# Side-chain changes in an antibody Fv designed against PqqD

The target was coenzyme PQQ synthesis protein D (PqqD) from Bacillota.

Target sequence: MKIKEGLILRNIAGSTVVVSTGEASLDFYGMIKLNQTGKVVWEGIDKGLSEKEIVLKLLDEYDVEKDIIESDVHNMINQMYEAGFLVDE

Starting Fv, numbered sequentially along each chain: VH: EVQLVESGGGLVQPGGSLRLSCAASGFIFGWFGMHWVRQAPGKGLEWVARIYTYAGDTRYADSVKGRFTISADTSKNTAYLQMNSLRAEDTAVYYCARTVRFGGRRGEFSKYWGQGTLVTVSS VL: DIQMTQSPSSLSASVGDRVTITCRASQDLLYRGLNLLAWYQQKPGKAPKLLIYWASSLQSGVPSRFSGSGSGTDFTLTISSLQPEDFATYYCQQVLSSPRTFGQGTKVEIK

A model of the two together, with the target as the first chain:
């Protein structure tokens, strides 16, 4: 999985938003706000981390049960796919 | 789990108004397009309206332009269909649907649907 | 607007039959290599269920006996071996432009 080419993150008025550039602008309309979990997952994917590696990173940062983090990351990735932010390589 | 729950249907006289709601849960509401699709009794599906929740951009079927208004309140995770100047031919079950963009590729497909709410326009 | 015409309007078939439903668009639905057409199944009293996207891609959880084919203006939904749970109404939808028009539907009934 990787971020769709031409989508970038910007900080606008204290919010992290997805902005389209180049040909991605043909597919995306407006600016889409990410929540904090979305930002962490996006940045992990953009650095080339797998779903499992993102889960391990979050387990190191939070005192939360592994099953909860796994479910949250999996759900976020699925939503990113359904929103069109992610593509398969 | 994605859930969409329509409400606000009922019996109304011709020329009347109703507001339908589509309460959404289980996903980030501000990331997706929301659609209304209706089905008259014993008839096929008719696309009615779409809103991109993140941009407020709207589109309507010709049969409802000027009478219906689609809107969304991201803070309440709810889409709305304001229906004015109702006619007998607006009698239908009204579904809300959320689209997806498979594989980051072109096309928005209605994967998630509510159970529908019935609007009856009759004297 | 893009008109969508399904054929037939209804059909009767037996369990195990191969069923073919066609959908014709008034305009080319091919956009940058993708056919912007969906197929849905609807049972009485229920919301539609997405079966096929991009004319030929099978939605997750849909049985492999369902397939979609065609390109441009002419599309086909095929059920290779009809099962009791497949008796329903089927709709195509174009998603190239608004209004996102549906075909009129094809009712598949038990013979």
């Amino acid at each position: 999985m990787k971020i769709k080419e031409g989508l970038i993150l910007r900080n606008i008025a204290g919010s992290t938003v997805v902005v389209s550039t180049g040909e991605a602008s043909l597919d995306f309309y407006g600016m889409i706000k990410l929540n904090q979990t979305g930002k962490v997952v996006w940045e992990g994917i953009d650095k080339g981390l797998s779903e499992k590696e993102i889960v391990l990173k979050l387990l190191d940062e939070y005192d939360v049960e592994k099953d909860i983090i796994e479910s949250d990351v999996h759900n976020m990735i699925n939503q990113m796919y359904e929103a069109g932010f992610l593509v398969d390589e | 789990e994605v859930q969409l729950v329509e409400s606000g249907g009922g019996l109304v006289q011709p020329g009347g108004s109703l507001r339908l709601s589509c309460a959404a849960s289980g996903f980030i509401f501000g990331w997706f397009g929301m659609h209304w699709v209706r089905q008259a009794p014993g008839k096929g599906l008719e696309w009615v309206a779409r809103i991109y929740t993140y941009a407020g951009d709207t589109r309507y079927a010709d049969s409802v332009k000027g009478r219906f208004t689609i809107s969304a309140d991201t803070s309440k995770n709810t889409a709305y269909l304001q229906m004015n100047s109702l006619r007998a031919e607006d009698t239908a079950v009204y579904y809300c649907a959320r689209t997806v963009r498979f594989g980051g590729r072109r096309g928005e497909f209605s994967k998630y649907w509510g159970q529908g709410t019935l609007v009856t326009v009759s004297s | 607007d893009i008109q969508m015409t399904q054929s037939p309007s209804s059909l009767s078939a037996s369990v195990g039959d191969r069923v073919t439903i066609t959908c014709r668009a008034s305009q080319d639905l091919l956009y940058r290599g993708l056919n912007l057409l969906a197929w849905y199944q609807q049972k009485p009293g229920k919301a539609p269920k997405l079966l096929i996207y991009w004319a030929s891609s099978l939605q997750s959880g849909v049985p492999s006996r369902f397939s979609g084919s065609g390109s441009g203006t002419d599309f086909t939904l095929t059920i290779s071996s009809l099962q009791p749970e497949d008796f329903a109404t089927y709709y195509c939808q174009q998603v190239l432009s608004s209004p996102r028009t549906f075909g009129q539907g094809t009712k598949v009934e038990i013979k």

All structures and effects on binding described here were predicted computationally rather than measured.

## Heavy CDR1, heavy CDR3 and light CDR1

The first variant carried heavy Phe32→Ser, replacing a ring that rested on target Gln79, Glu82 and Ala83. The change was predicted to diminish binding greatly, so the starting design remained the baseline. Serine made no stable target contact, and heavy Asp57 lost its hydrogen bond to target Tyr29. A small polar residue probably could not cover this helical surface.

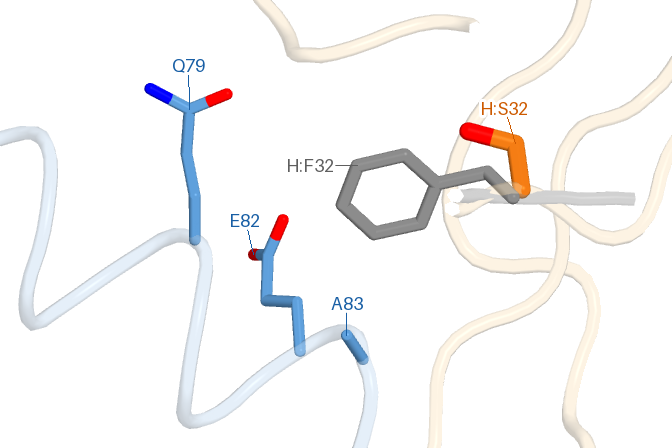
Heavy Phe32→Ser, with the old side chain in gray, the new one in orange, and target Gln79, Glu82 and Ala83 in blue. Dashes in these pictures mark polar contacts in a single prediction; the text goes by what most predictions agree on, which may be fewer bonds.

Heavy Arg106→Pro altered a residue that only grazed target Leu26 and Asp27. Predicted affinity was higher, and this variant became the baseline. Proline itself just brushed Asp27, but heavy Arg101 gained contact with target Gly84, while light Arg32 lost its salt bridge to target Glu23 and approached target Lys4. Proline restricts the backbone and may have held CDR3 in a suitable shape.

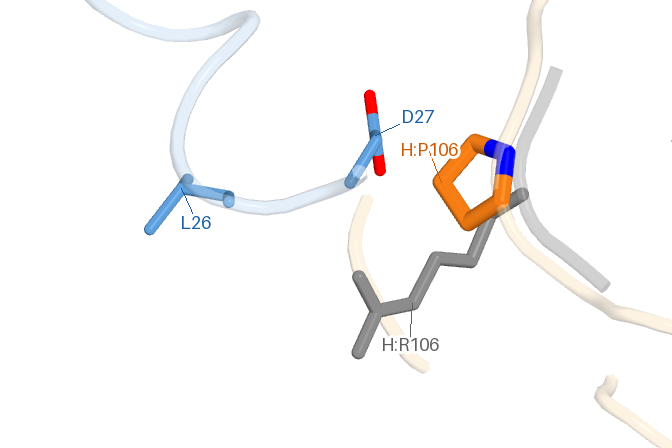
Heavy Arg106→Pro beside target Leu26 and Asp27.

Heavy Phe27→Trp, heavy Tyr52→Thr and light Arg32→Thr were made together. The phenylalanine had skimmed target Gln79, the tyrosine had lain against target Tyr29, and the arginine had contacted target Leu26 and formed a salt bridge with Asp27. The combination was computed to be strongly unfavorable and was discarded. The Fv could not be placed reliably on the target, so contacts offered no explanation.

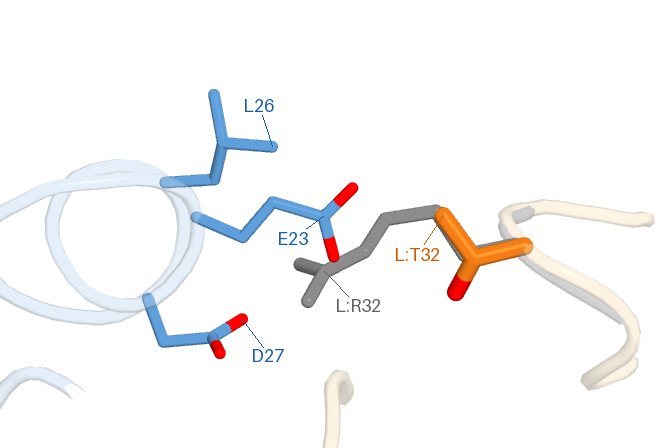
Light Arg32→Thr, superimposed on the baseline pose, with target Glu23, Leu26 and Asp27.

Light Arg32→Lys kept the positive charge of the residue touching target Leu26 and Asp27. It was expected to reduce affinity, and arginine was retained. Lysine formed no lasting target contact, suggesting that charge alone was insufficient without the reach and hydrogen-bonding geometry of arginine's guanidinium group.

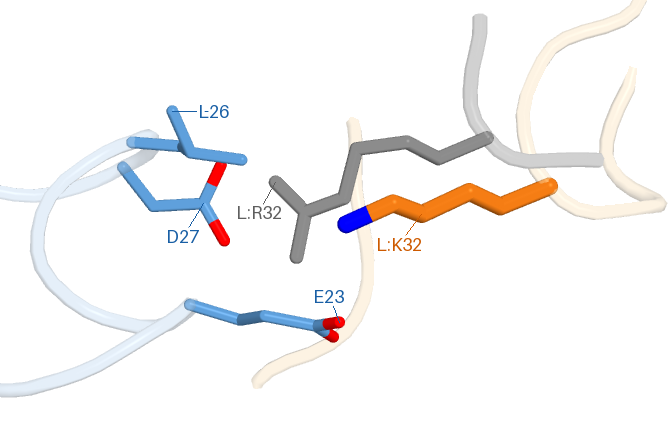
Light Arg32→Lys near target Glu23, Leu26 and Asp27.

Heavy Trp31→Phe changed a residue nestled among target Ile32, Leu34, Met76, Gln79, Met80, Ala83 and Phe85 and hydrogen-bonded to the Lys33 backbone. Predicted affinity was much lower, and tryptophan stayed. Phenylalanine preserved most of the packing but lost Met80 and the hydrogen bond. This largely hydrophobic site appeared to favor the larger indole, whose NH has no counterpart in phenylalanine.

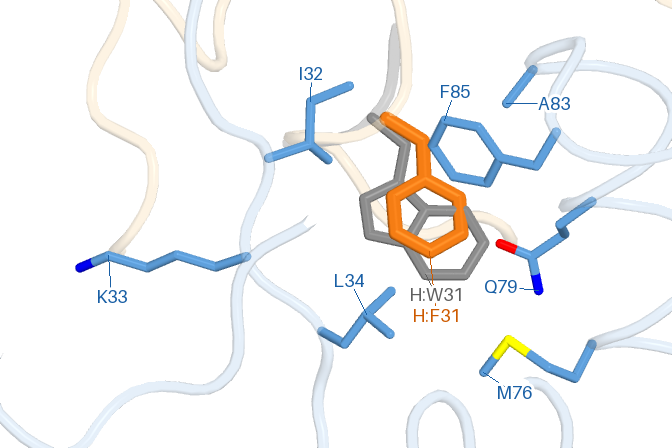
Heavy Trp31→Phe among target Ile32, Lys33, Leu34, Met76, Gln79, Ala83 and Phe85.

Light Arg32→Asn put a neutral amide in place of the side chain that reached target Leu26 and Asp27. This was predicted to diminish binding sharply and was not adopted. Asparagine did not engage the target steadily, probably because it was too short and could not form the salt bridge. A new contact between heavy Tyr54 and target Met31 did not compensate.

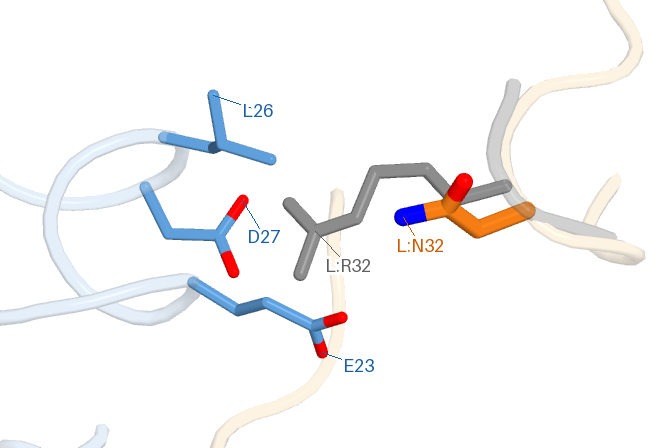
Light Arg32→Asn with target Glu23, Leu26 and Asp27.

The next variant combined heavy Gly30→Asn, heavy Ser110→Leu and light Gly33→Asp. Of the original residues, only heavy Gly30 met the target, lightly at Ile32. The set was expected to reduce affinity substantially and was dropped. Heavy Asn30 grazed target Ile32 and Lys33, the other new residues made no stable contact, and light Arg32 no longer lay near target Lys4. These contacts did not explain the result, although replacing glycines may have strained the loops.

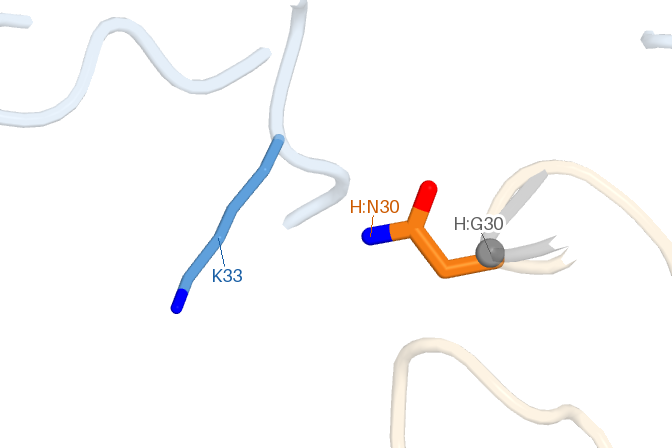
Heavy Gly30→Asn next to target Lys33.

Heavy Phe27→Ile replaced a ring in marginal contact with target Gln79. The change was computed to be highly unfavorable, leaving the baseline as it was. Isoleucine touched Gln79 just as faintly, so the cause was not evident at the interface. Phenylalanine may instead have supported the loop carrying heavy Trp31 and Phe32.

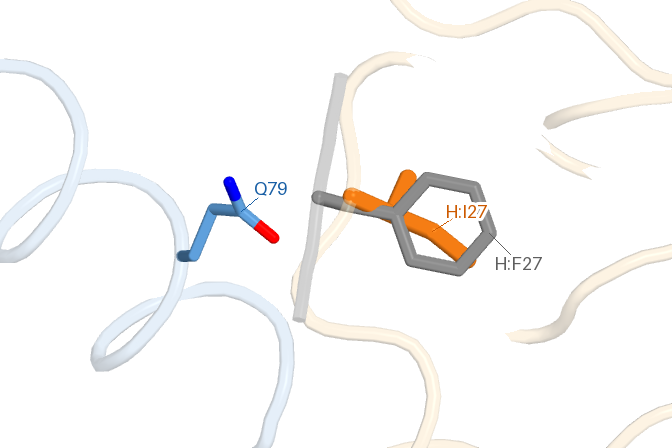
Heavy Phe27→Ile beside target Gln79.

Heavy Pro106→Leu exchanged the proline that brushed target Asp27. Predicted affinity was far lower, and proline was kept. Leucine packed against Asp27 and heavy Phe102 reached target Lys4 and Leu7, but heavy Arg101 came near the similarly charged Lys4. Heavy Phe32 lost its packing with target Gln79 and Glu82, as did heavy Val100 with Glu82. Without proline, the loop seemed to rearrange at the expense of the helix contacts.

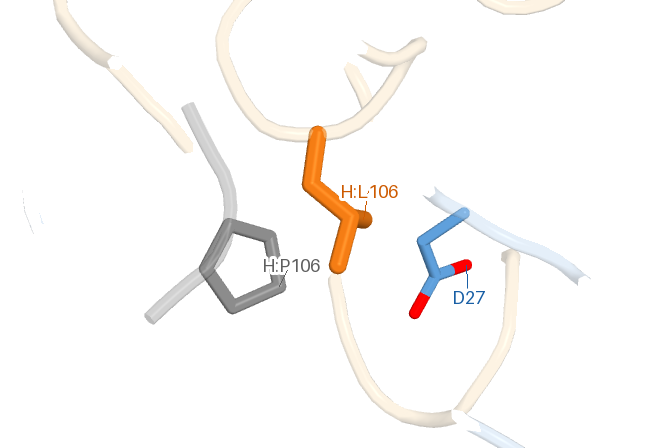
Heavy Pro106→Leu beside target Asp27.

## Heavy CDR2 and the surrounding loops

Heavy Ile28→Leu, heavy Tyr54→Ala and light Tyr31→Phe were introduced as a set. Heavy Ile28 had contacted target Met76 and Gln79, with a backbone hydrogen bond to the latter; heavy Tyr54 had covered target Tyr29 and Ile32; and light Tyr31 had skimmed target Leu26. The variant was predicted to diminish binding markedly and was set aside. Leucine kept the isoleucine's contacts, alanine merely grazed target Met31, and phenylalanine had no steady partner. Loss of the ring at heavy position 54 was a plausible cause, but was not isolated.

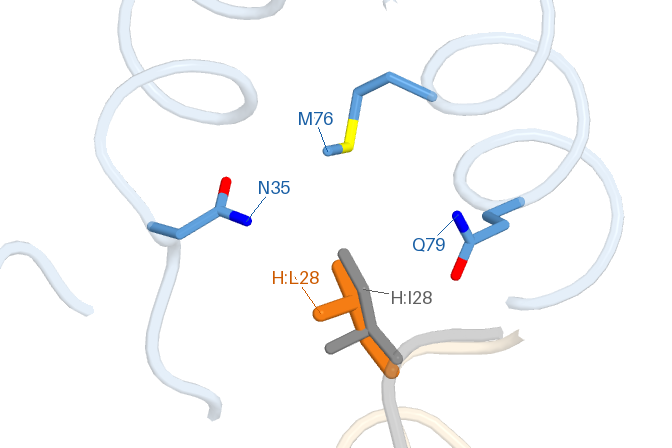
Heavy Ile28→Leu with target Asn35, Met76 and Gln79.

Another variant joined heavy Tyr52→Lys, heavy Gly104→Ala and light Ser98→Gly. The tyrosine had rested on target Tyr29, the glycine backbone had hydrogen-bonded to target Lys4, and the serine had lacked a stable contact. Predicted affinity was lower, and none was carried forward. Lysine still met Tyr29, while alanine kept the hydrogen bond and added packing with target Lys4 and Gly84. However, heavy Tyr54 lost its packing with target Tyr29, and light Arg32 with target Leu26, which may have outweighed the gains.

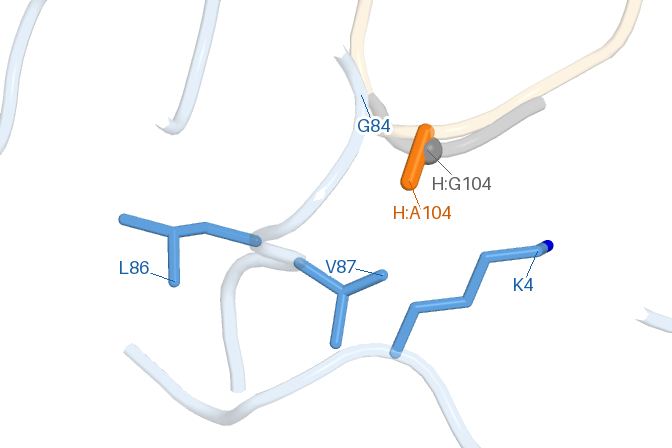
Heavy Gly104→Ala among target Lys4, Gly84, Leu86 and Val87.

Heavy Ala55→Glu lengthened a side chain lying against target Tyr29. It was computed to be unfavorable, so alanine remained. Glutamate kept that contact and added a hydrogen bond to the target Gly30 backbone. The contacts alone did not account for the outcome; partly removing a carboxylate from water may have cost more than the bond returned.

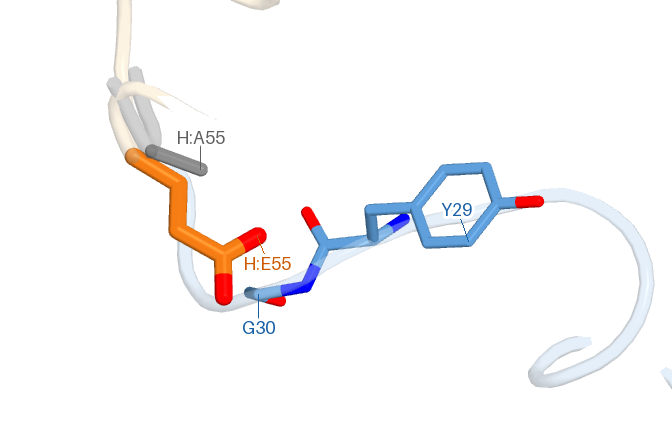
Heavy Ala55→Glu next to target Tyr29 and Gly30.

Heavy Ile28→Ser, heavy Pro106→Lys and light Arg32→Ala together replaced the isoleucine on target Met76 and Gln79, the proline bordering target Asp27, and the arginine on target Leu26 and Asp27. They were expected to reduce affinity greatly and were rejected. No dependable binding geometry emerged. Losses of hydrophobic packing, loop restraint and the salt bridge could each have contributed.

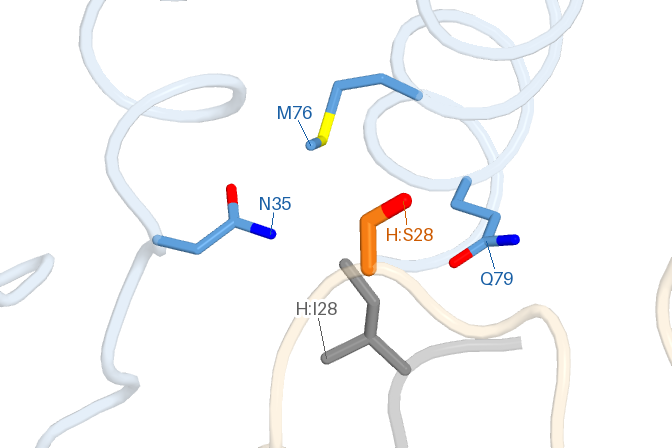
Heavy Ile28→Ser with target Asn35, Met76 and Gln79.

Heavy Gly104→Leu added a branched side chain where the backbone hydrogen-bonded to target Lys4. Predicted affinity was much lower, and glycine was retained. The bond persisted, leucine reached target Val87, and light Arg32 regained its salt bridge with target Glu23. These gains left the result unexplained, though the loop may have needed a conformation most accessible to glycine.

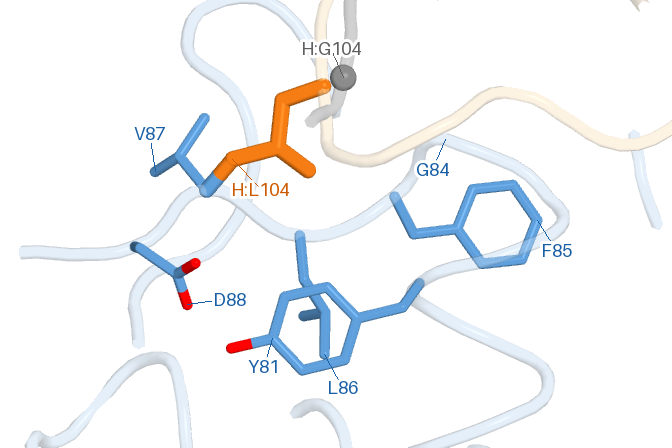
Heavy Gly104→Leu near target Tyr81 and the stretch from Gly84 to Asp88.

## Contacts at the target's Glu82 helix and Leu26–Ile32 segment

Heavy Phe32→Trp enlarged the ring on target Gln79, Glu82 and Ala83. The change was predicted to diminish binding and was not kept. Tryptophan contacted the same residues, and heavy Arg101 gained target Phe28, so no lost contact explained the decline. Taken with the serine variant, this suggested a site best fitted by a ring of phenylalanine's size.

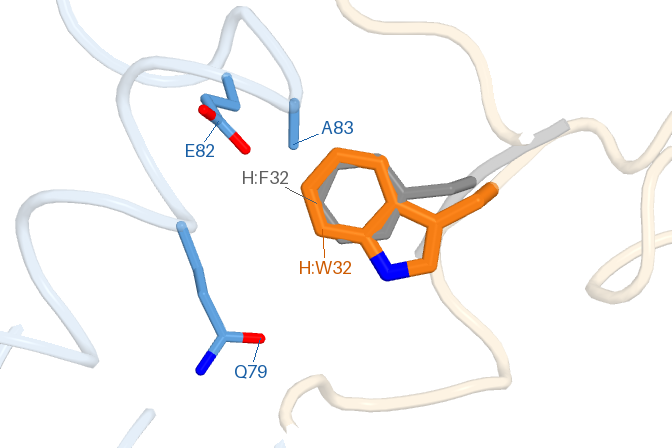
Heavy Phe32→Trp against target Gln79, Glu82 and Ala83.

Heavy Tyr54→Trp enlarged the ring covering target Tyr29 and Ile32. It was expected to enhance affinity and joined heavy Pro106 in the baseline. Tryptophan stayed against Ile32 and exchanged packing with Tyr29 for a hydrogen bond to its backbone, while heavy Arg101 shifted its packing from target Asp27 to Phe28. The indole probably suited this loop by offering a hydrophobic face together with a well-placed donor.

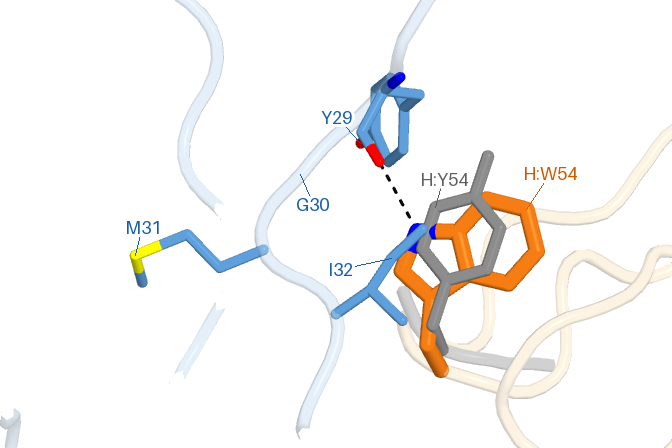
Heavy Tyr54→Trp beside target Tyr29, Gly30, Met31 and Ile32.

Heavy Ile28→Val, heavy Val100→Ile and heavy Tyr112→Asp were then combined. Heavy Ile28 had lain on target Met76 and Gln79, and the other two had contacted target Glu82, the tyrosine also through a hydrogen bond. The variant was predicted to boost binding and became the baseline. Heavy Val28 kept only the backbone hydrogen bond to Gln79, and heavy Ile100 still met Glu82. Heavy Asp112 made no stable target contact, and heavy Lys111 lost its salt bridge to Glu82. These losses did not explain the improvement, and no single change could be credited.

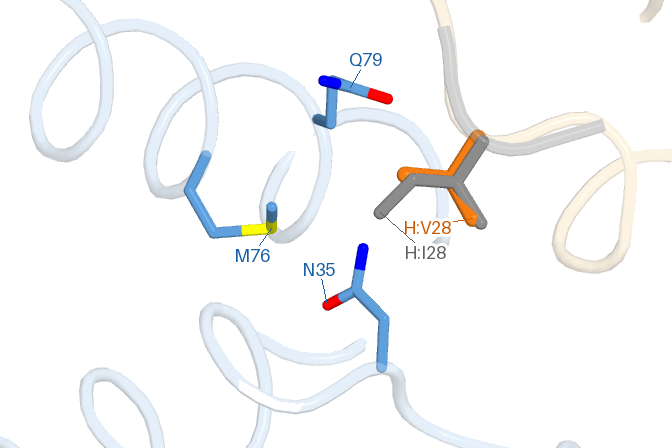
Heavy Ile28→Val with target Asn35, Met76 and Gln79.

Light Arg32→Tyr substituted an aromatic ring for the residue contacting target Leu26 and pairing with Asp27. It was computed to be unfavorable, and the baseline stood. Tyrosine maintained the Leu26 packing but not the salt bridge, suggesting that packing alone could not replace arginine.

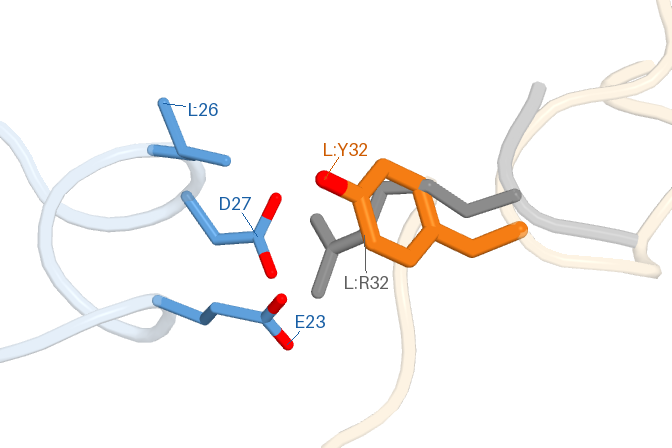
Light Arg32→Tyr near target Glu23, Leu26 and Asp27.

## The interface as a whole

The best design carried Ile28→Val, Tyr54→Trp, Val100→Ile, Arg106→Pro and Tyr112→Asp, all in the heavy chain. Its predicted affinity was far higher than that of the starting Fv, and its interface was modelled with confidence.

Final Fv: VH: EVQLVESGGGLVQPGGSLRLSCAASGFVFGWFGMHWVRQAPGKGLEWVARIYTWAGDTRYADSVKGRFTISADTSKNTAYLQMNSLRAEDTAVYYCARTIRFGGRPGEFSKDWGQGTLVTVSS VL: DIQMTQSPSSLSASVGDRVTITCRASQDLLYRGLNLLAWYQQKPGKAPKLLIYWASSLQSGVPSRFSGSGSGTDFTLTISSLQPEDFATYYCQQVLSSPRTFGQGTKVEIK

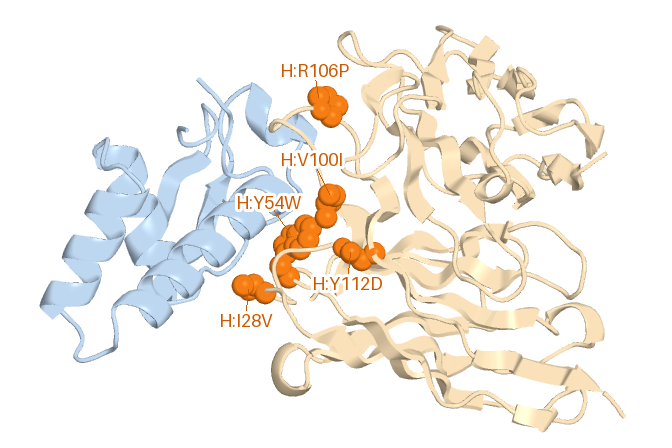
The whole final complex, with the target in pale blue, the Fv in pale orange, and side chains differing from the start as orange spheres.

The predictions favored aromatic residues matched to their sites: tryptophan at heavy 31 for the hydrophobic patch around target Leu34, Met80 and Phe85, phenylalanine at heavy 32 for the helix at Glu82 and Ala83, and tryptophan at heavy 54 beside target Ile32. Both tryptophans also hydrogen-bonded to the target backbone. Heavy Tyr52, Ala55 and Asp57 surrounded target Tyr29.

At the target's acidic residues, the favored design used arginines, pairing light Arg32 with Asp27 and heavy Arg98 with Glu82, while heavy Arg101 bonded to the backbone of both; only the light-chain arginine was varied. It also had aliphatic residues at heavy 28 and 100, beside target Gln79 and Glu82. Heavy Phe27, Gly104 and Pro106 were preferred despite little packing with the target, probably for their effect on loop shape.

The predictions argued against shrinking heavy Trp31, resizing heavy Phe32, replacing light Arg32, placing an acid at heavy 55 or adding bulk at heavy 104. Extra contacts alone were an unreliable guide to higher predicted affinity.